# Designing a binder for a mixed patch on a DUF4325 domain

The target is a DUF4325 domain-containing protein from Pseudomonadota, and the site poses a mixed chemical problem. Its helices offer greasy and aromatic side chains (Leu58, Phe89, Val90, Leu97) beside charges of both signs (Glu59 and Glu93, Lys94 and Arg96), with a tyrosine, Tyr15, near one edge. A binder has to cover the greasy surface and still answer each charge.

The structures and the binding outcomes described here all come from computation; none has been measured at the bench.

Target sequence: MVVKVMDHVRTASSYEDGDVIFRLILPPVMEGQRVEVDFTGITSVPSAFVNAAFVRLLEQVSLERAREVLTFVQSTRQINELIRSRFEFVEQEKKRLAGV

The starting binder is a 94-residue helical miniprotein. Its helices 3 and 4 supply most of the interface, a loop after helix 4 reaches Tyr15, and helix 5 adds a salt bridge to the target's Glu59.

Starting binder sequence: MSRFRSREEYEEMTVEELIEEIEEVKEKLKRVRSPELKLYAFEEAVEILEQAIKKLGGKNEELIDKYVVFRANPDEANPEEKTEEILRLLREAQ

Folding the sequences together gives this model.
Amino acid sequence: MVVKVMDHVRTASSYEDGDVIFRLILPPVMEGQRVEVDFTGITSVPSAFVNAAFVRLLEQVSLERAREVLTFVQSTRQINELIRSRFEFVEQEKKRLAGV
Amino acid sequence: MSRFRSREEYEEMTVEELIEEIEEVKEKLKRVRSPELKLYAFEEAVEILEQAIKKLGGKNEELIDKYVVFRANPDEANPEEKTEEILRLLREAQ
Repeated sequence: MVVKVMDHVRTASSYEDGDVIFRLILPPVMEGQRVEVDFTGITSVPSAFVNAAFVRLLEQVSLERAREVLTFVQSTRQINELIRSRFEFVEQEKKRLAGV
Repeated sequence: MSRFRSREEYEEMTVEELIEEIEEVKEKLKRVRSPELKLYAFEEAVEILEQAIKKLGGKNEELIDKYVVFRANPDEANPEEKTEEILRLLREAQ
């Protein structure tokens, strides 16, 4: 499945924009289907967008499953680093709380 | 005022008592009107959830997963719904 972000939102600049993408990708991600998110035309995104679109998936699927099925393409360095940073935050917090 | 409890006070509470604290946040959410005040109230529920996770020994993976996403997402759009979800999960964990 391919989701071109600009086919669904104008700017990818808000939590609400991220929520649109989240609702599109959640079902196939939960089913273990590969999802390609295409950032063509988007230079940068705020953390609110990444949190709403991708971090919220981790309420429903493991980080390992999300990494297996999600691919981000045509994404700038800023977008890639932000997504990585948000998933690393999740991973670190899970480790901090596990087995306390 | 929910801001007066110390971490040590939460550490002495049972999970049932922590659930009662989150029930109070749920009631506060019904009274507040602004999105900002709702987010502050929800942050209280998330702090209490962390204490409940620790009280349960860090063994409930579903609770941890929910908590971490709530911590990662400070602009939660549905604080009332998420507070109800926290309560459901904690009641199921008892």

This starting binder is the first "current lead". Each mutant is compared with the lead of its moment.

## Valine 69 to tyrosine, alanine 72 to glutamine, asparagine 73 to leucine

Val69 and Ala72 sit on binder helix 4. Val69 packs against the target's Leu58 and Glu59. Ala72 rests on Phe89, while its backbone hydrogen-bonds to Asn51 and Arg86. Asn73, at the start of the loop, hydrogen-bonds to Tyr15 and packs against Tyr15 and Asn51.

Log: triple mutant vs the current lead -> predicted far worse. The lead stays.

The model finds no dependable placement for the mutant, so there are no new contacts to read. The larger side chains at 69 and 72 may be hard to fit, but the three mutations are not separated.

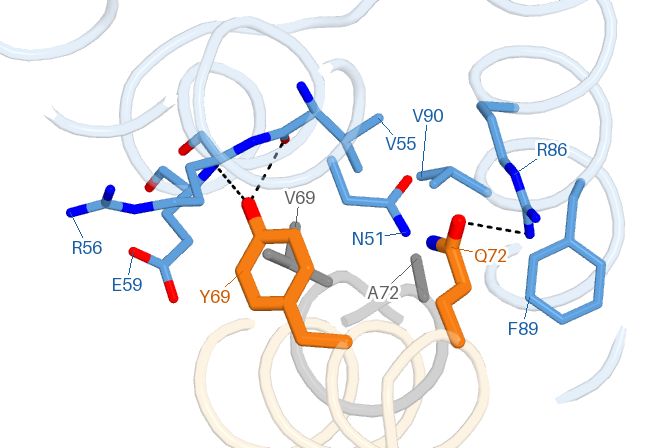
Alanine 72 to glutamine and valine 69 to tyrosine, with the old side chains in gray, the new ones in orange and target residues including Asn51, Val55, Glu59, Phe89 and Val90 in blue. The close-ups each come from a single predicted structure, whose polar contacts are dashed; the text follows the consensus of the predictions, so the two can differ.

## Glutamate 43 to lysine, alanine 77 to lysine

Glu43, on helix 3, has no lasting contact with the target. Ala77, in the loop, packs against the target's Tyr15.

This pair is likely a large improvement, by the model's estimate, and the double mutant becomes the current lead.

Lys43 still makes no lasting target contact, and Lys77 still packs against Tyr15. Contacts this similar do not explain so large a gain, nor show which lysine matters.

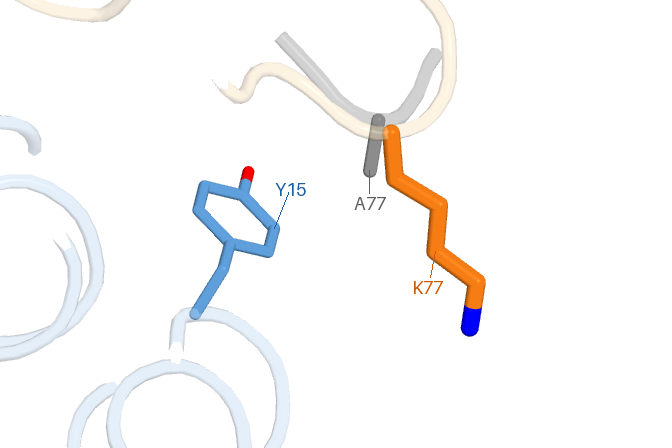
Alanine 77 to lysine, shown beside the target's Tyr15.

## Isoleucine 53 to tyrosine, asparagine 73 to glutamine

Ile53, on helix 3, only grazes the target's Leu97 in this lead. Asn73 packs against Tyr15 and Asn51.

Engineered into the current lead, the two mutations are predicted to loosen binding to the target greatly. The lead is unchanged.

Tyr53 now packs on Leu97, and Gln73 hydrogen-bonds to the backbone of Asn51 while losing Tyr15. Elsewhere, the binder's Glu61 gains a salt bridge with Lys94 and its Tyr67 a hydrogen bond to Arg96, but Lys54 loses its packing on Leu97 and Lys66 its packing on Glu59. The new contacts evidently do not compensate in the model, and the tally alone does not say why.

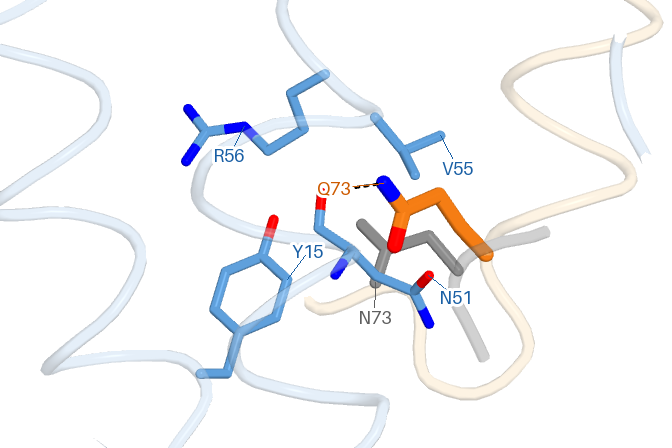
Asparagine 73 to glutamine, shown with the target's Tyr15, Asn51, Val55 and Arg56.

## Isoleucine 53 to tryptophan, lysine 66 to arginine, valine 69 to lysine

Ile53 again only grazes Leu97. Lys66, on helix 4, packs against the target's Glu59 and forms a salt bridge with it. Val69 packs among Arg56, Leu58 and Glu59.

With all three mutations in place, the binder is predicted to underperform the current lead by a wide margin. The lead stays.

No trustworthy placement emerges for this mutant. Lysine at 69 would put a charge where a small greasy side chain sat beside Leu58, a plausible cost, though tryptophan 53 or arginine 66 could share the blame.

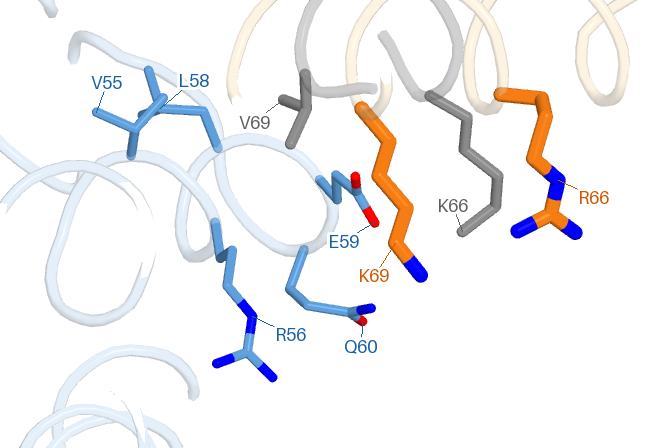
Valine 69 to lysine and lysine 66 to arginine, shown with the target's Val55, Arg56, Leu58, Glu59 and Gln60.

## Glutamate 76 to isoleucine

Glu76, in the loop after helix 4, hydrogen-bonds to the target's Tyr15.

The mutation is predicted to compromise affinity for the target, and the lead is kept.

Ile76 has no lasting contact with the target, although Tyr67 of the binder gains a hydrogen bond to Arg96. The likely reason is simple: isoleucine's hydrocarbon side chain cannot replace the hydrogen bond to Tyr15.

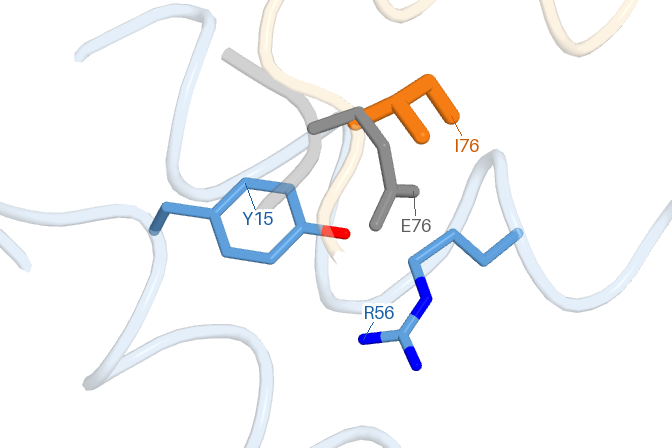
Glutamate 76 to isoleucine, shown with the target's Tyr15 and Arg56.

## Valine 68 to alanine

Val68, on helix 4, packs against the target's Val90, Glu93 and Lys94.

Binding to the target after this mutation: improved, tentatively and only as a prediction. The mutant becomes the current lead.

Ala68 keeps only its packing on Lys94, while the binder's Arg71 now packs on Glu93. The smaller side chain may make room for Arg71 to settle there, which would explain a gain despite fewer contacts at 68 itself.

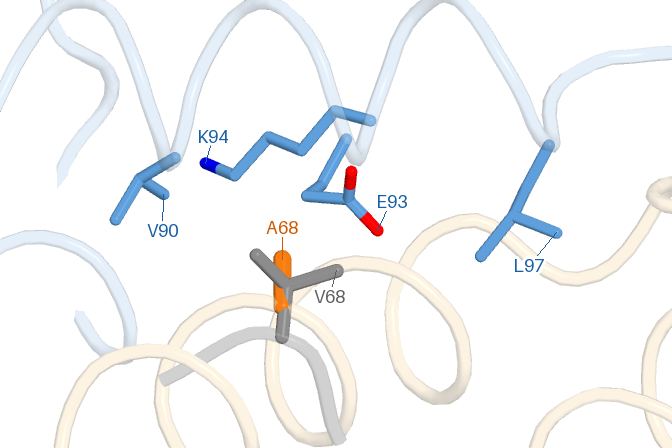
Valine 68 to alanine, shown with the target's Val90, Glu93, Lys94 and Leu97.

## Arginine 71 to lysine, aspartate 75 to glutamate

Arg71, on helix 4, packs on the target's Phe89 and Glu93 and forms a salt bridge with Glu93, though it also lies near the like-charged Arg96. Asp75, in the loop, packs on Ala48.

Log: double mutant vs the current lead -> predicted equivalent. The lead is not replaced.

Lys71 repeats every one of those contacts, and Glu75 still packs on Ala48. Both mutations preserve charge, which probably accounts for the even result.

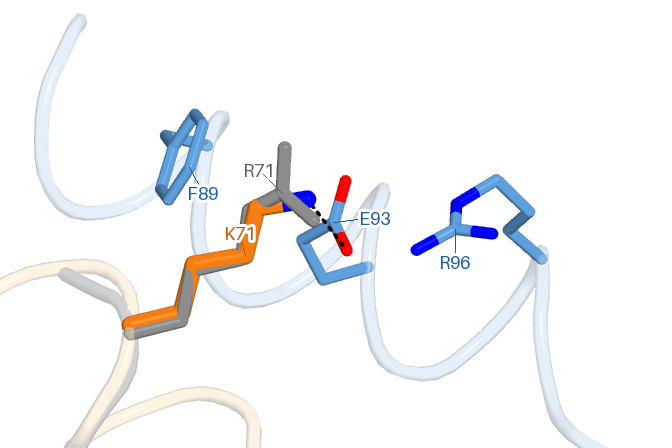
Arginine 71 to lysine, shown with the target's Phe89, Glu93 and Arg96.

## Isoleucine 53 to phenylalanine, glycine 57 to arginine, alanine 72 to isoleucine

Ile53 packs on the target's Leu97 in this lead. Gly57, in the loop after helix 3, lightly touches Gly99. Ala72 rests on Phe89, with its backbone bonded to Asn51 and Arg86.

The triple mutation is likely a severe setback in the model's ranking. The lead stays.

The mutant's placement is too uncertain to interpret. All three new side chains are bulkier than the old ones, so crowding is a reasonable suspicion, but no single mutation can be held responsible.

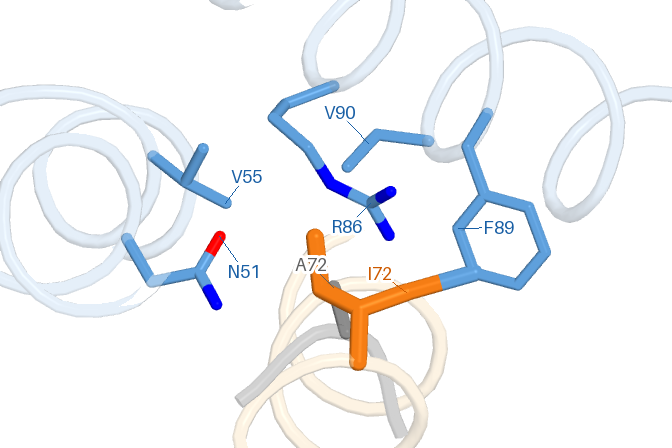
Alanine 72 to isoleucine, shown with the target's Asn51, Val55, Arg86, Phe89 and Val90.

## Glutamate 50 to aspartate, aspartate 65 to alanine, asparagine 78 to lysine

Glu50, on helix 3, forms a salt bridge with the target's Arg96. Asp65, on helix 4, packs on Lys94 and pairs with its charge. Asn78, in the loop, has no lasting target contact.

Engineered into the current lead, these mutations are predicted to tighten binding to the target. The triple mutant becomes the current lead.

Asp50 keeps the salt bridge with Arg96, though it now lies near the like-charged Glu93. Ala65 makes only light contact with Leu58, Glu59 and Lys94, and Lys78 still has no lasting contact. The binder's Ile64 gains packing on Ala98, while Lys54 loses its packing on Leu97 and Gly58 a backbone hydrogen bond with Gly99. On balance these changes do not explain the gain, and the mutations are not separated.

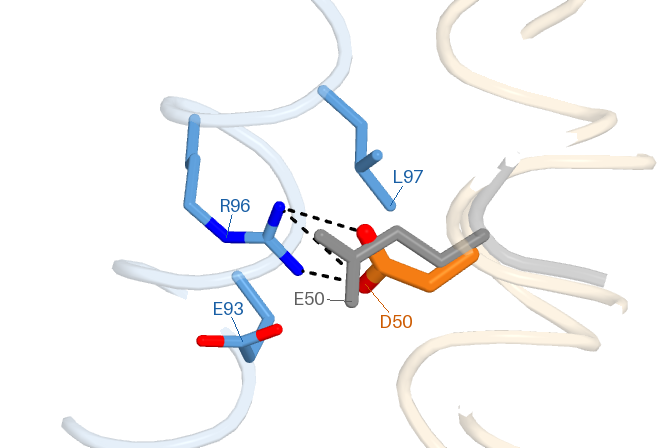
Glutamate 50 to aspartate, shown with the target's Glu93, Arg96 and Leu97.

## Lysine 54 to phenylalanine, alanine 68 to proline

Lys54, on helix 3, lies near the target's like-charged Arg96. Ala68 lightly touches Val90, Glu93 and Lys94.

With both mutations in place, the binder is predicted to fall far behind the current lead, which is retained.

The model gives no reliable placement. Proline fits poorly within a helix, a possible cause at 68, but the phenylalanine was not tested apart from it.

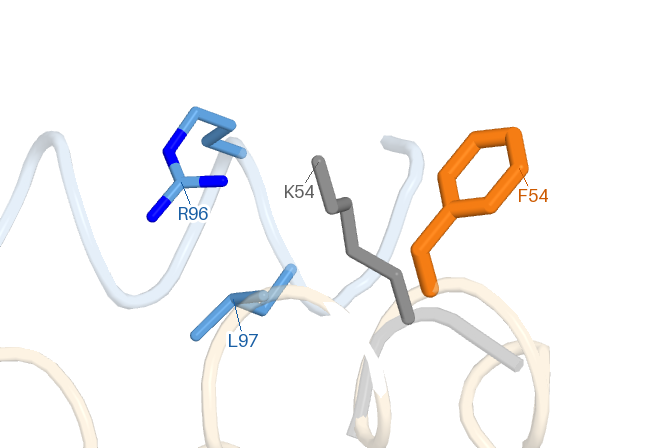
Lysine 54 to phenylalanine, with the mutant laid onto the earlier design's pose beside the target's Arg96 and Leu97.

## Lysine 54 to isoleucine, asparagine 73 to aspartate, aspartate 75 to glutamate

Lys54 again lies near Arg96. Asn73 hydrogen-bonds to the target's Tyr15 and packs on Asn51, and Asp75 packs on Tyr15 and Ala48.

The triple mutation is predicted to compromise affinity for the target severely. The lead is unchanged.

Ile54 only skims Arg96 and Leu97. Asp73 keeps Asn51 but loses the hydrogen bond to Tyr15, and Glu75 has no lasting contact. The binder's Val69 gains packing on Val55, but Arg71 loses its packing on Glu93 and Glu76 its hydrogen bond to Tyr15. Weaker polar contact with Tyr15 is one likely contributor.

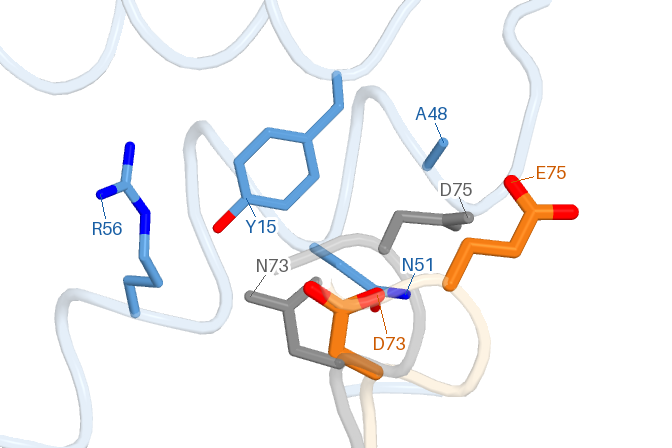
Asparagine 73 to aspartate and aspartate 75 to glutamate, shown with the target's Tyr15, Ala48, Asn51 and Arg56.

## Valine 69 to lysine, alanine 72 to tryptophan

Val69 packs among the target's Arg56, Leu58 and Glu59. Ala72 rests on Phe89, its backbone bonded to Asn51 and Arg86.

Binding to the target after this double mutation: strongly reduced, tentatively, in the model. The lead stays.

Again there is no placement firm enough to interpret. Tryptophan is far larger than alanine and lysine brings a charge, so either could be at fault.

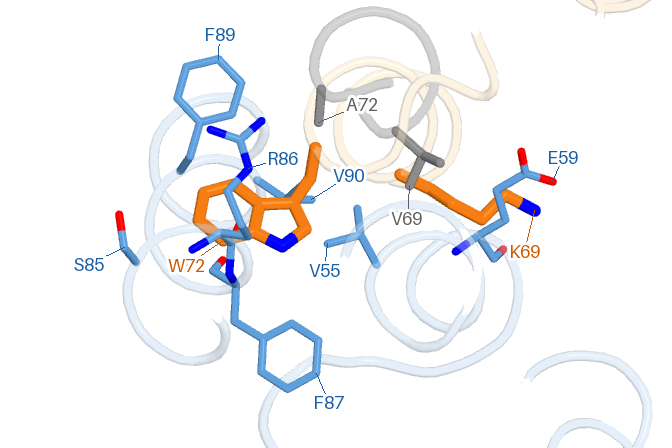
Alanine 72 to tryptophan and valine 69 to lysine, with the mutant laid onto the earlier design's pose beside target residues including Val55, Glu59, Arg86, Phe89 and Val90.

## Arginine 71 to lysine, asparagine 73 to aspartate, aspartate 75 to glutamate

Arg71 packs on the target's Phe89 and Glu93 and pairs with Glu93, near Arg96. Asn73 hydrogen-bonds to Tyr15 and packs on Asn51. Asp75 packs on Tyr15 and Ala48.

Log: triple mutant vs the current lead -> predicted equivalent. The lead is not replaced.

Lys71 reproduces the arginine's contacts. Asp73 keeps the hydrogen bond to Tyr15 and packs on Tyr15 in place of Asn51, while Glu75 makes only light contact with Tyr15 and Ala48. Keeping the salt bridge and the Tyr15 hydrogen bond probably explains the tie.

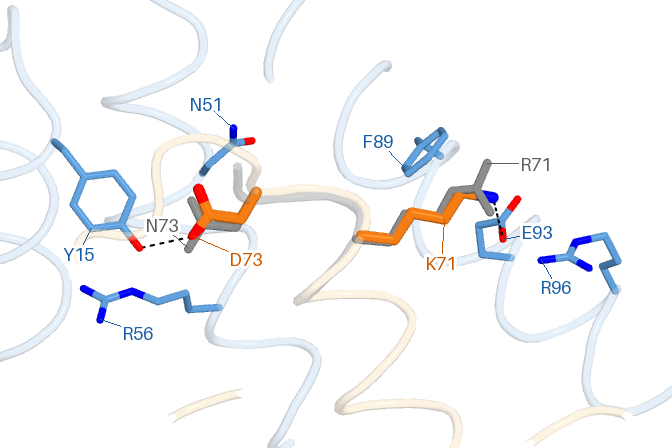
Arginine 71 to lysine and asparagine 73 to aspartate, shown with the target's Tyr15, Asn51, Arg56, Phe89, Glu93 and Arg96.

## Threonine 83 to valine

Thr83, on helix 5, has no lasting contact with the target.

The mutation is likely a wash, by prediction, and the lead remains.

Val83 makes no lasting contact either. The binder's Asp75 loses its packing on Tyr15, with little apparent effect. A position away from the interface would be expected to matter little.

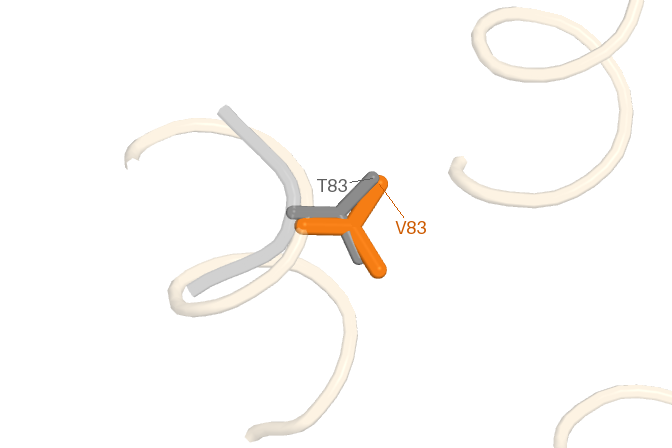
Threonine 83 to valine, with no target residue close enough to be drawn.

## Arginine 71 to methionine, asparagine 73 to lysine, proline 74 to isoleucine

Arg71 packs on Phe89 and Glu93 and holds the salt bridge with Glu93. Asn73 hydrogen-bonds to Tyr15 and packs on Asn51. Pro74, in the loop, lightly touches Asn51.

Engineered into the current lead, the three mutations are predicted to loosen binding to the target greatly. The lead is kept.

Met71 still packs on Phe89 but loses Glu93. Lys73 packs on Tyr15 and Asn51 without the hydrogen bond, and Ile74 has no lasting contact. Ala68 gains packing on Val90 and Glu93, Val69 gains Val55, and Asp50 no longer sits near Glu93; however, Lys66 loses its salt bridge with Glu59 and Asp75 its packing on Tyr15. Uncharged methionine cannot pair with Glu93, a likely part of the loss.

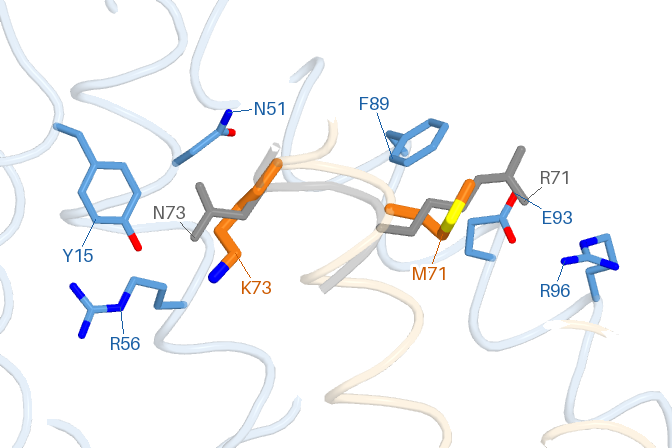
Asparagine 73 to lysine and arginine 71 to methionine, shown with the target's Tyr15, Asn51, Arg56, Phe89, Glu93 and Arg96.

## Asparagine 73 to aspartate

Asn73 hydrogen-bonds to the target's Tyr15 and packs on Asn51.

With this mutation alone in place, the binder is predicted to match the current lead, which stays as it is.

Asp73 keeps the hydrogen bond and packs on Tyr15 rather than Asn51. The retained polar contact probably explains the match.

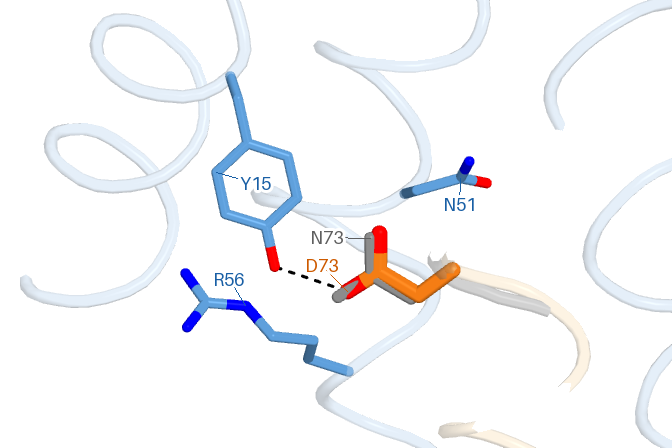
Asparagine 73 to aspartate, shown with the target's Tyr15, Asn51 and Arg56.

## The final design

The best design overall is the triple mutant with Asp50, Ala65 and Lys78, which also carries Lys43, Lys77 and Ala68 from earlier leads. It is predicted to bind far better than the starting binder.

Final binder sequence: MSRFRSREEYEEMTVEELIEEIEEVKEKLKRVRSPELKLYAFKEAVEILDQAIKKLGGKNEELIAKYAVFRANPDEKKPEEKTEEILRLLREAQ

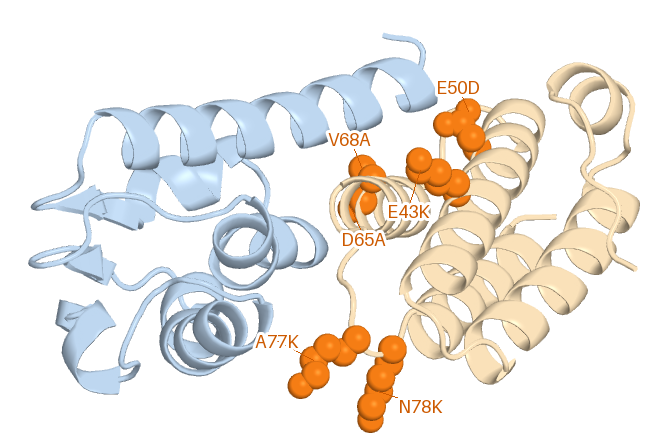
The whole final complex, with the target in pale blue, the binder in pale orange and the side chains that differ from the start as orange spheres.

## What this target wants from a binder

The predictions favor a helix 4 that stays compact against the greasy surface and carries its charge in the right place. At 72, a small alanine rests on Phe89 while its backbone bonds to Asn51 and Arg86; glutamine, isoleucine and tryptophan all appear in heavily losing mutants, though never alone. At 69, valine suits the area around Leu58, and mutants with tyrosine or lysine there fare badly, again only in combination. At 68, the evidence is cleaner: alanine alone improves on valine.

Position 71 favors a positive charge facing Glu93. Lysine can stand in for arginine, whereas methionine appears in a large loss. On helix 3, an acid at 50 pairs with Arg96, and both glutamate and aspartate do this. Isoleucine at 53 meets Leu97, and every mutant with an aromatic there loses heavily, with other mutations present. Lys54 is best left alone for now: despite its proximity to Arg96, both mutants that replace it with a greasy residue lose badly, though neither isolates the change.

In the loop, Tyr15 rewards polar partners. Glutamate 76 matters on its own, and position 73 accepts asparagine or aspartate. The lysines at 43, 77 and 78 come with predicted gains that the contacts do not explain, so they are promising choices rather than settled rules. The main things to avoid are bulk at 72, lost charge at 71 and a greasy side chain at 76.